The target is a DUF3658 domain-containing protein from Pseudomonadota.

Target sequence: MTPADDQDDPPLDADDLRAVAALTEDDLLAIDRAILASSSANWRKVALVVAIAMDAYPDQYYDVPDVFYSQRLRDLVSAGHLEAQGNLYRMRFSEVRLTLAGLDSEA

Starting minibinder: MSKKELKKKLKELEKLLKELKELKKQLIEVLKAIEEANGGSKDSPESRKNWKIADEKLYEYFKLKREYNKIKREYNRQ

The predicted pose of the binder on its target:
């Protein structure tokens, strides 16, 4: 274990915030849908969900950082589409699974 | 960093990311297969070892991609 494993995932920096501010509502919906489609009814590590979700649009959202996907994932937990265990600010040390509402959204 | 140094670092990161992109896809498929075989469990010693290795490499890919994006943005500003 390294000192980096004792810290939360890095926050969005100023350049990240500019890049995500340019995203439209349709972009955000696409990212959210990718996260839900990358989740399952079984517990899954958040880092794995993010990795799969980022591959849904590998060219279109190339400059959207992994930590923005984890932020959207936290919003989906708050909205009741995912349930969570562990510290969601540490994607390697937290897990999610679809709720009933999230299962209805999965394509 | 100077623009020349940024360009050199970008080329290095691009090479690493290209090599790791294929590994990332393989790691995702391995992790999915482990989940399906074990009902989402990571309980066997071999499964936990494979999960840890894959998880660490996956997060390393994320770290390299964050660094690449940061350097690319800085290069483009200069």
């Amino acid at each position: 274990m390294t000192p980096a494993d004792d810290q939360d995932d890095p926050p969005l920096d100023a350049d990240d915030l500019r890049a995500v501010a340019a995203l439209t509502e349709d972009d955000l919906l696409a990212i959210d849908r990718a996260i839900l489609a990358s989740s399952s009814a079984n517990w899954r590590k958040v880092a794995l969900v993010v990795a799969i979700a980022m591959d849904a649009y590998p060219d279109q959202y190339y400059d959207v950082p992994d930590v923005f996907y984890s932020q959207r994932l936290r919003d989906l937990v708050s909205a009741g589409h995912l349930e969570a265990q562990g510290n969601l600010y540490r994607m390697r040390f937290s897990e999610v699974r679809l709720t009933l509402a999230g299962l209805d959204s999965e394509a | 960093m100077s623009k020349k140094e940024l360009k050199k670092k970008l080329k290095e990161l691009e090479k690493l990311l290209k090599e790791l992109k294929e590994l990332k896809k393989q790691l995702i498929e391995v992790l999915k297969a482990i989940e399906e075989a074990n009902g989402g469990s990571k309980d066997s010693p071999e499964s936990r070892k494979n999960w840890k290795i894959a998880d660490e490499k996956l997060y390393e890919y994320f770290k390299l991609k964050r660094e690449y994006n940061k350097i690319k943005r800085e290069y483009n500003r200069q």

All structures here are computed, and whether a change helps or hurts binding is a prediction that no experiment has checked.

The first trial makes two substitutions in the binder's second helix, K52D and K65R, and the design ranks higher than the start. D52 brushes the target's R92, and its negative charge may suit that basic neighborhood better than lysine did. R65 does what K65 did, lying against the target's M54 and Y62 and hydrogen bonding to the Y62 backbone, a bond the binder's N69 now makes too. Either substitution could be responsible, and both enter the baseline, the best design so far.

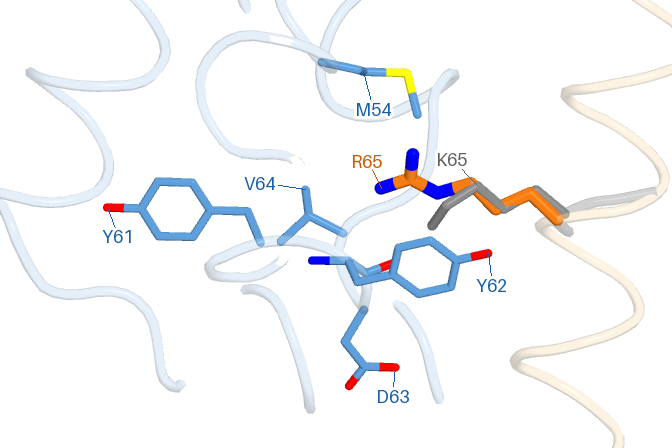
K65R beside the target's M54, Y61, Y62, D63 and V64, with the old side chain in gray, the new one in orange and target residues in blue. Each close-up shows one of several predicted models, with close polar atoms joined by dashes; the discussion ignores those that don't recur across predictions.

Trial 2 combines E35D in the first helix with E56Q in the second, and the ranking holds steady. The shorter aspartate still forms a salt bridge with the target's R44, while Q56 rests against the target's R92, which glutamate only grazed. Either acid seems to serve at 35. The baseline stays.

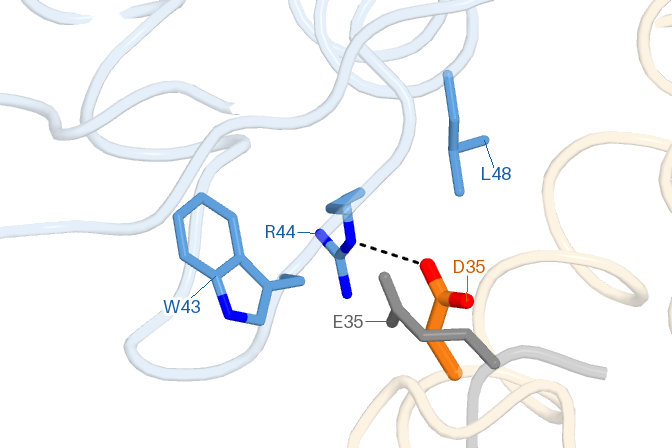
E35D with the target's W43, R44 and L48.

With Y59K and R65Y in trial 3, the binder is far less likely to bind, by the model. Y59, on the second helix, hydrogen bonded to the target's D9 and lay against D9, M91 and R92. Lysine finds a salt bridge with the target's D5, but gives up D9 and M91 and puts a positive charge beside R92. Y65 keeps touching M54 and bonding to the target's backbone. Losing the ring at 59 is a plausible cause, though the pair cannot prove it. Neither is kept.

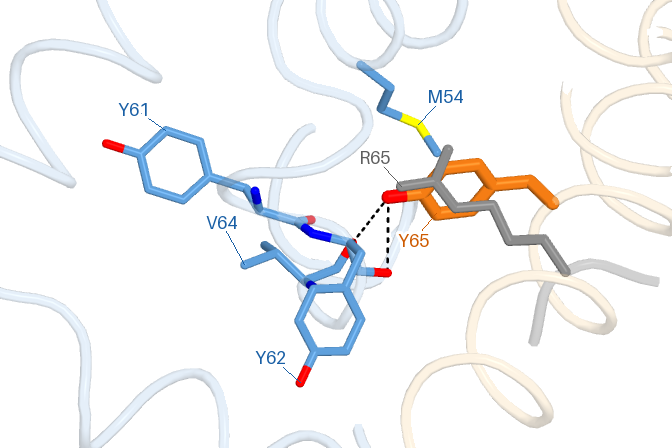
R65Y with the target's M54, Y61, Y62 and V64.

Trial 4, R65A with R77T, ranks lower and is discarded. Alanine is too short to reach the target's M54 and Y62, and the binder's N69 loses its backbone bond as well. At the end of the same helix, threonine gives up arginine's salt bridge to the target's D15. Either loss could account for the drop.

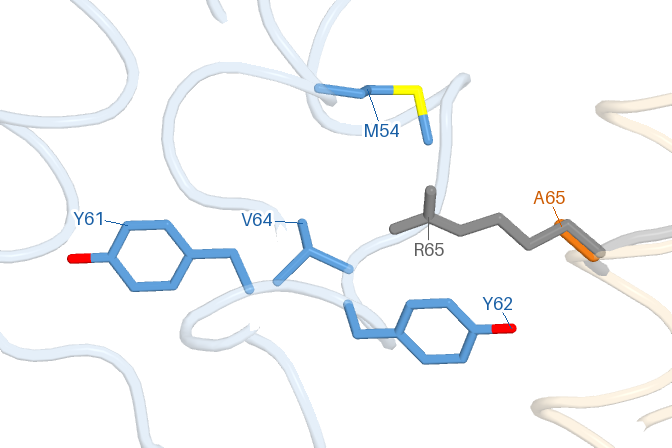
R65A with the target's M54, Y61, Y62 and V64.

R65F and R73I follow in trial 5, and the design again ranks below the baseline, which stands. F65 sits against the target's M54, Y62 and P65, but its ring cannot donate a hydrogen bond. I73, farther along the helix, still touches the target's D15 while losing the salt bridge to D16 and the bond to the D63 backbone. Nonpolar contact may be a poor exchange for these polar links.

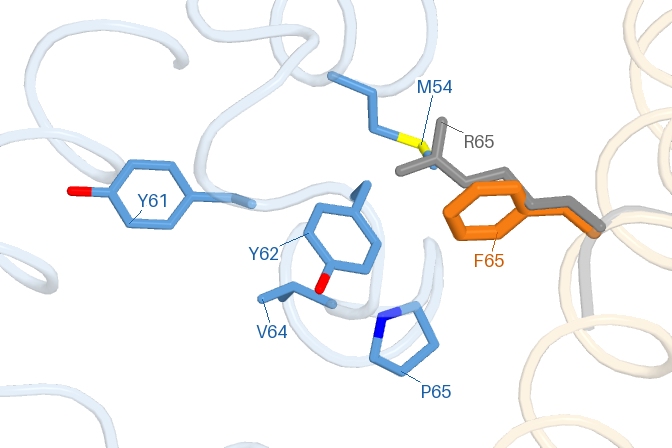
R65F with the target's M54, Y61, Y62, V64 and P65.

Trial 6 places S41K in the loop between the binder's helices, and the ranking is essentially unchanged. Neither serine nor lysine makes lasting contact with the target, so S41 remains.

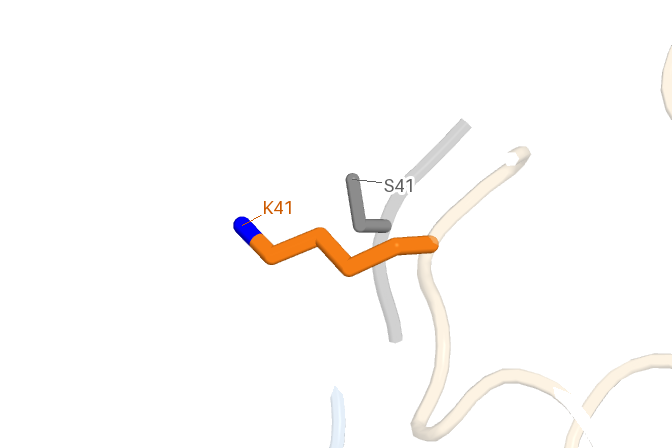
S41K, with no target residue near enough to be drawn.

In trial 7, W51Y and D55G in the second helix make binding more likely, by the model. Tryptophan simply leaned on the target's K45, whereas tyrosine also hydrogen bonds to that residue's backbone. The binder's D55 had only glancing contacts in the baseline, so glycine sacrifices little at the interface. Nearby, the binder's K42 gains a bond to the target's W43 backbone, and its R48 and D52 form salt bridges with the target's E95 and K45. The smaller residues may let this region fit more closely. Both join the baseline.

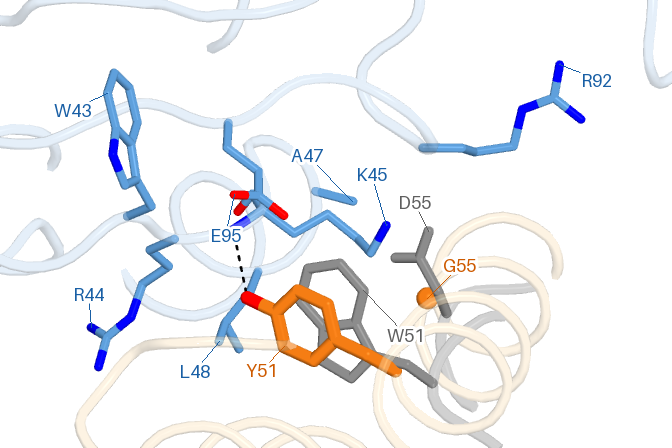
W51Y and D55G with the target's W43, R44, K45, A47, L48, R92 and E95.

Trial 8 pairs L31F in the first helix with R65K, and it ranks lower. Phenylalanine keeps leucine's contact with the target's L48 and extends to R44, while the binder's E35 stops resting against R44. K65 retains only a bond to the target's Y62 backbone, and the binder's Y68 and N69 both lose hold of Y62. The trouble could lie at either site, and neither substitution is kept.

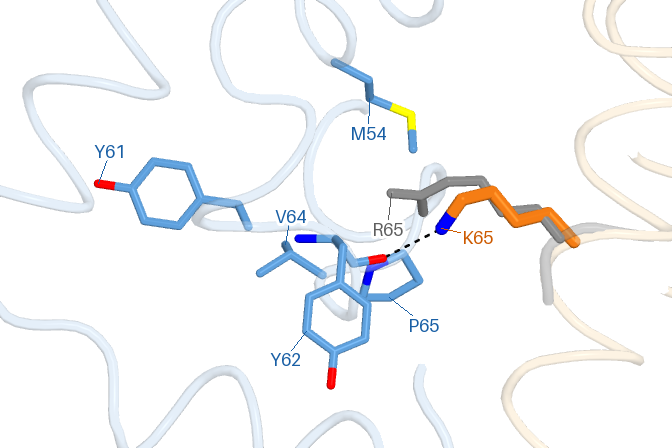
R65K with the target's M54, Y61, Y62, V64 and P65.

K42I and R65Y, in trial 9, rank level with the baseline and are not adopted. Isoleucine in the loop cannot make lysine's bond to the target's W43 backbone. Y65 still meets the target's M54 and bonds to the Y62 backbone. Since tyrosine is tolerated at 65 here, Y59K becomes the likelier cause of the large drop in trial 3.

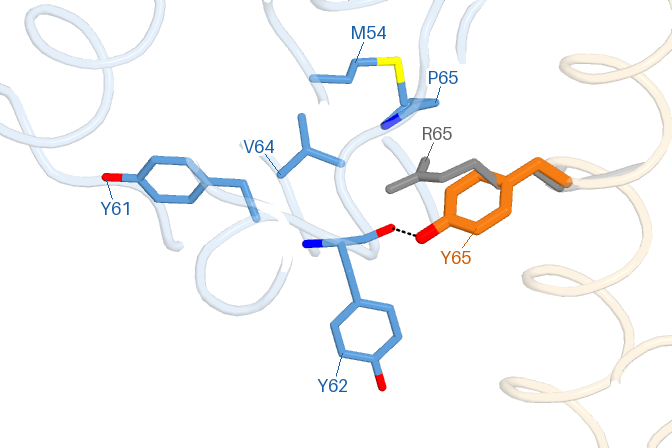
R65Y with the target's M54, Y61, Y62, V64 and P65.

Trial 10 tests R65K alone, and the model finds it about as likely to bind as the baseline. Lysine makes fewer contacts than arginine but preserves the touch on the target's M54 and the bond to the Y62 backbone. R65 stays. This result points to L31F as the probable liability in trial 8, and hints that K52D mattered more than K65R in trial 1.

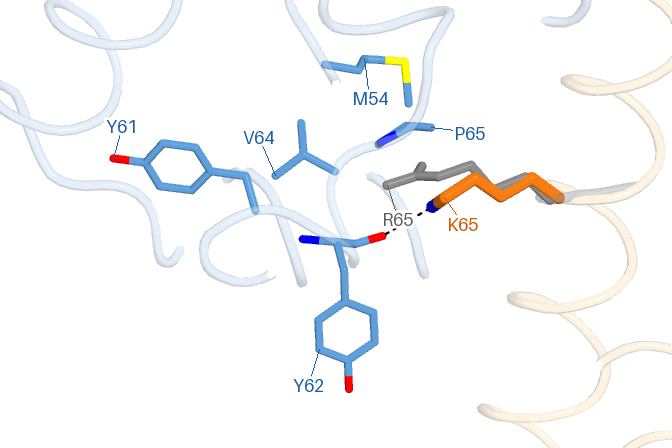
R65K with the target's M54, Y61, Y62, V64 and P65.

The single substitution L31M ranks higher in trial 11 and is carried forward. Leucine touched only the target's L48, while methionine reaches both L48 and K45. Its long, unbranched side chain can probably bend to fit a space that suits a rigid phenylalanine ring less well.

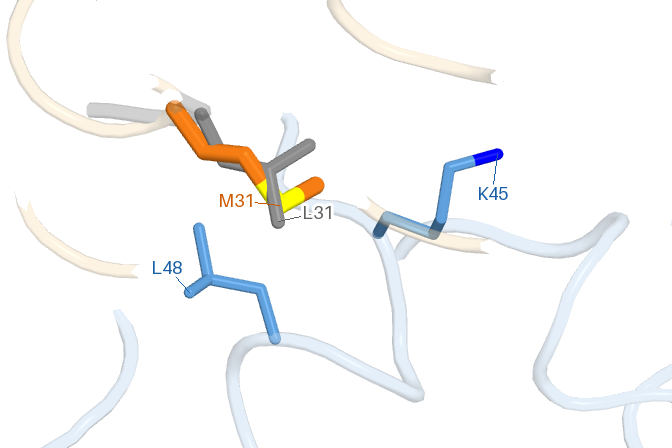
L31M with the target's K45 and L48.

Trial 12 brings V30I and R73N, with no real change in rank. Position 30, in the first helix, stays clear of the target with either residue. N73 touches the target's D15 but loses the links to D16 and the D63 backbone, while the binder's K72 picks up a salt bridge with D63, perhaps compensating. Arginine at 73 therefore looks replaceable, which weakens the case against R73I in trial 5. The baseline is unchanged.

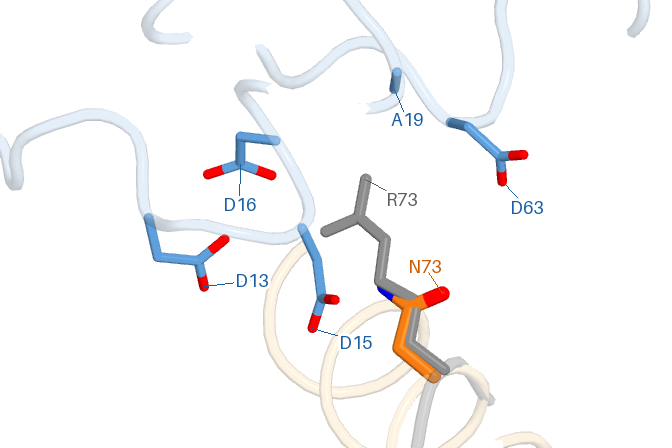
R73N with the target's D13, D15, D16, A19 and D63.

Trial 13, L58Y with R65A, ranks far lower and is dropped. Y58, on the second helix, meets the target's L48 and A51 as leucine did, but the first helix suffers: the binder's I28 loses those same two residues, and its M31 loses the target's K45. The larger ring may be crowding its neighbors off the surface. A65 again makes no contact, so the blame may be shared.

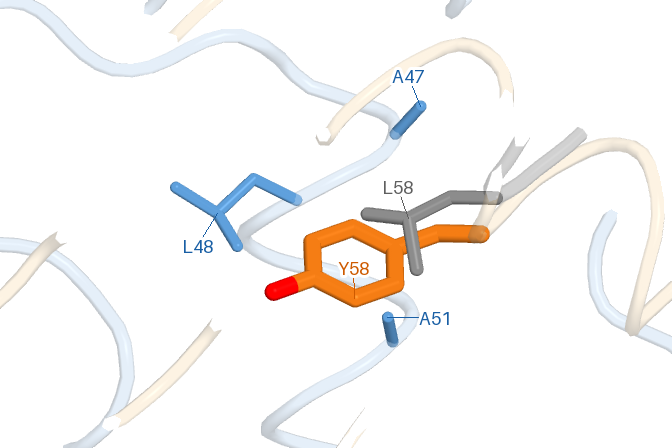
L58Y with the target's A47, L48 and A51.

K32I and Q78A leave the ranking where it was in trial 14. In the first helix, K32 lay against the target's I52, while isoleucine only skims R44, L48 and I52, so its hydrophobicity seems to buy little. Position 78, the binder's last residue, is out of contact either way. Neither is retained.

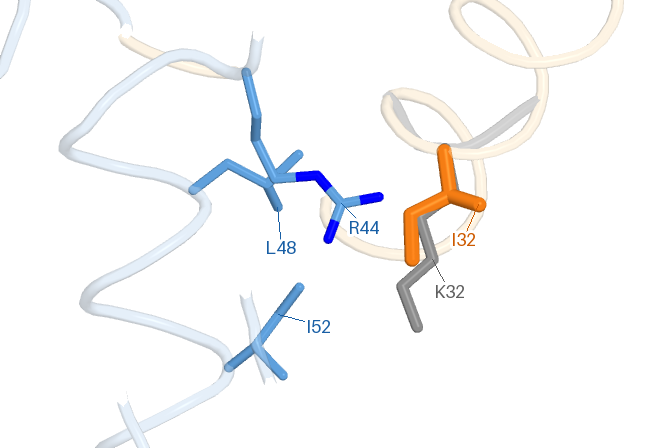
K32I with the target's R44, L48 and I52.

Trial 15 makes E56A, and binding is neither more nor less likely, by the model. Alanine loses glutamate's salt bridge with the target's R92, but also removes a negative charge near the target's D5. The two effects may cancel, consistent with the tolerance of glutamine in trial 2. E56 remains.

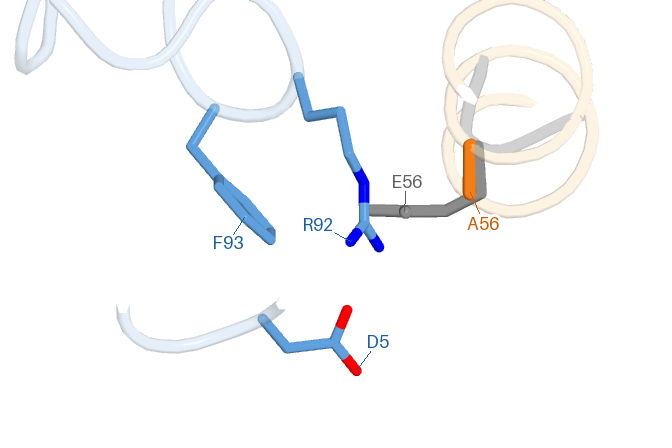
E56A with the target's D5, R92 and F93.

Y51F, in trial 16, ranks lower, so tyrosine stays. Removing just the hydroxyl eliminates the hydrogen bond to the target's K45 backbone, and the ring now hardly meets K45. The binder's K42 also loses its links to the target's W43 and E95. The hydroxyl appears to anchor this region, supporting a role for W51Y in the gain of trial 7.

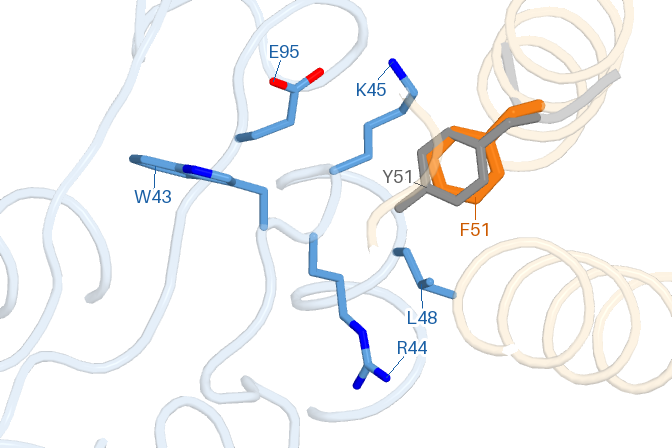
Y51F with the target's W43, R44, K45, L48 and E95.

Trial 17 tries S41K on the current baseline, and the ranking again holds level. The loop position still has no lasting contact with the target, and the substitution is left out.

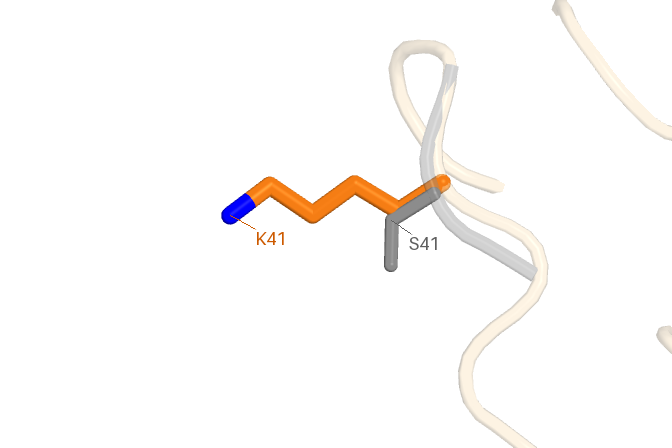
S41K, with no target residue within drawing range.

The best design overall comes from trial 11 and carries L31M, W51Y, K52D, D55G and K65R. It ranks far higher than the start, and the model is confident in its interface.

Final minibinder: MSKKELKKKLKELEKLLKELKELKKQLIEVMKAIEEANGGSKDSPESRKNYDIAGEKLYEYFKLRREYNKIKREYNRQ

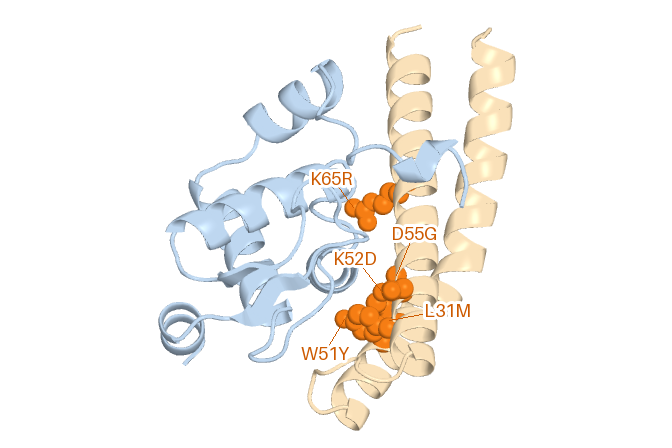
The whole final complex, with the target in pale blue, the binder in pale orange and side chains that differ from the start as orange spheres.

For this target, the predictions favor a closely fitted hydrophobic center. The binder's I28, M31 and L58 cover the target's surface around L48 and A51, with flexible methionine preferred at 31. The binder's F62, never varied, spans the target's A47, V50, A51, M54 and M91. Beside this center, the model favors tyrosine at binder position 51, with its hydroxyl bonded to the target's K45 backbone, and probably tyrosine at 59, against the target's D9, M91 and R92. Aspartate at 52 and glycine at 55 belong to the best design, though neither was tested alone.

Position 65 appears to need a side chain that both reaches the target's M54 and donates a hydrogen bond to its Y62 backbone, as arginine, lysine and tyrosine can. The binder's positions 30, 32, 35, 41, 42, 56 and 78 tolerate the changes tried, as does 73 with asparagine. The predictions argue against phenylalanine at 51 and, less firmly because those substitutions came in pairs, against bulky rings at 31 or 58, lysine at 59, and alanine or phenylalanine at 65.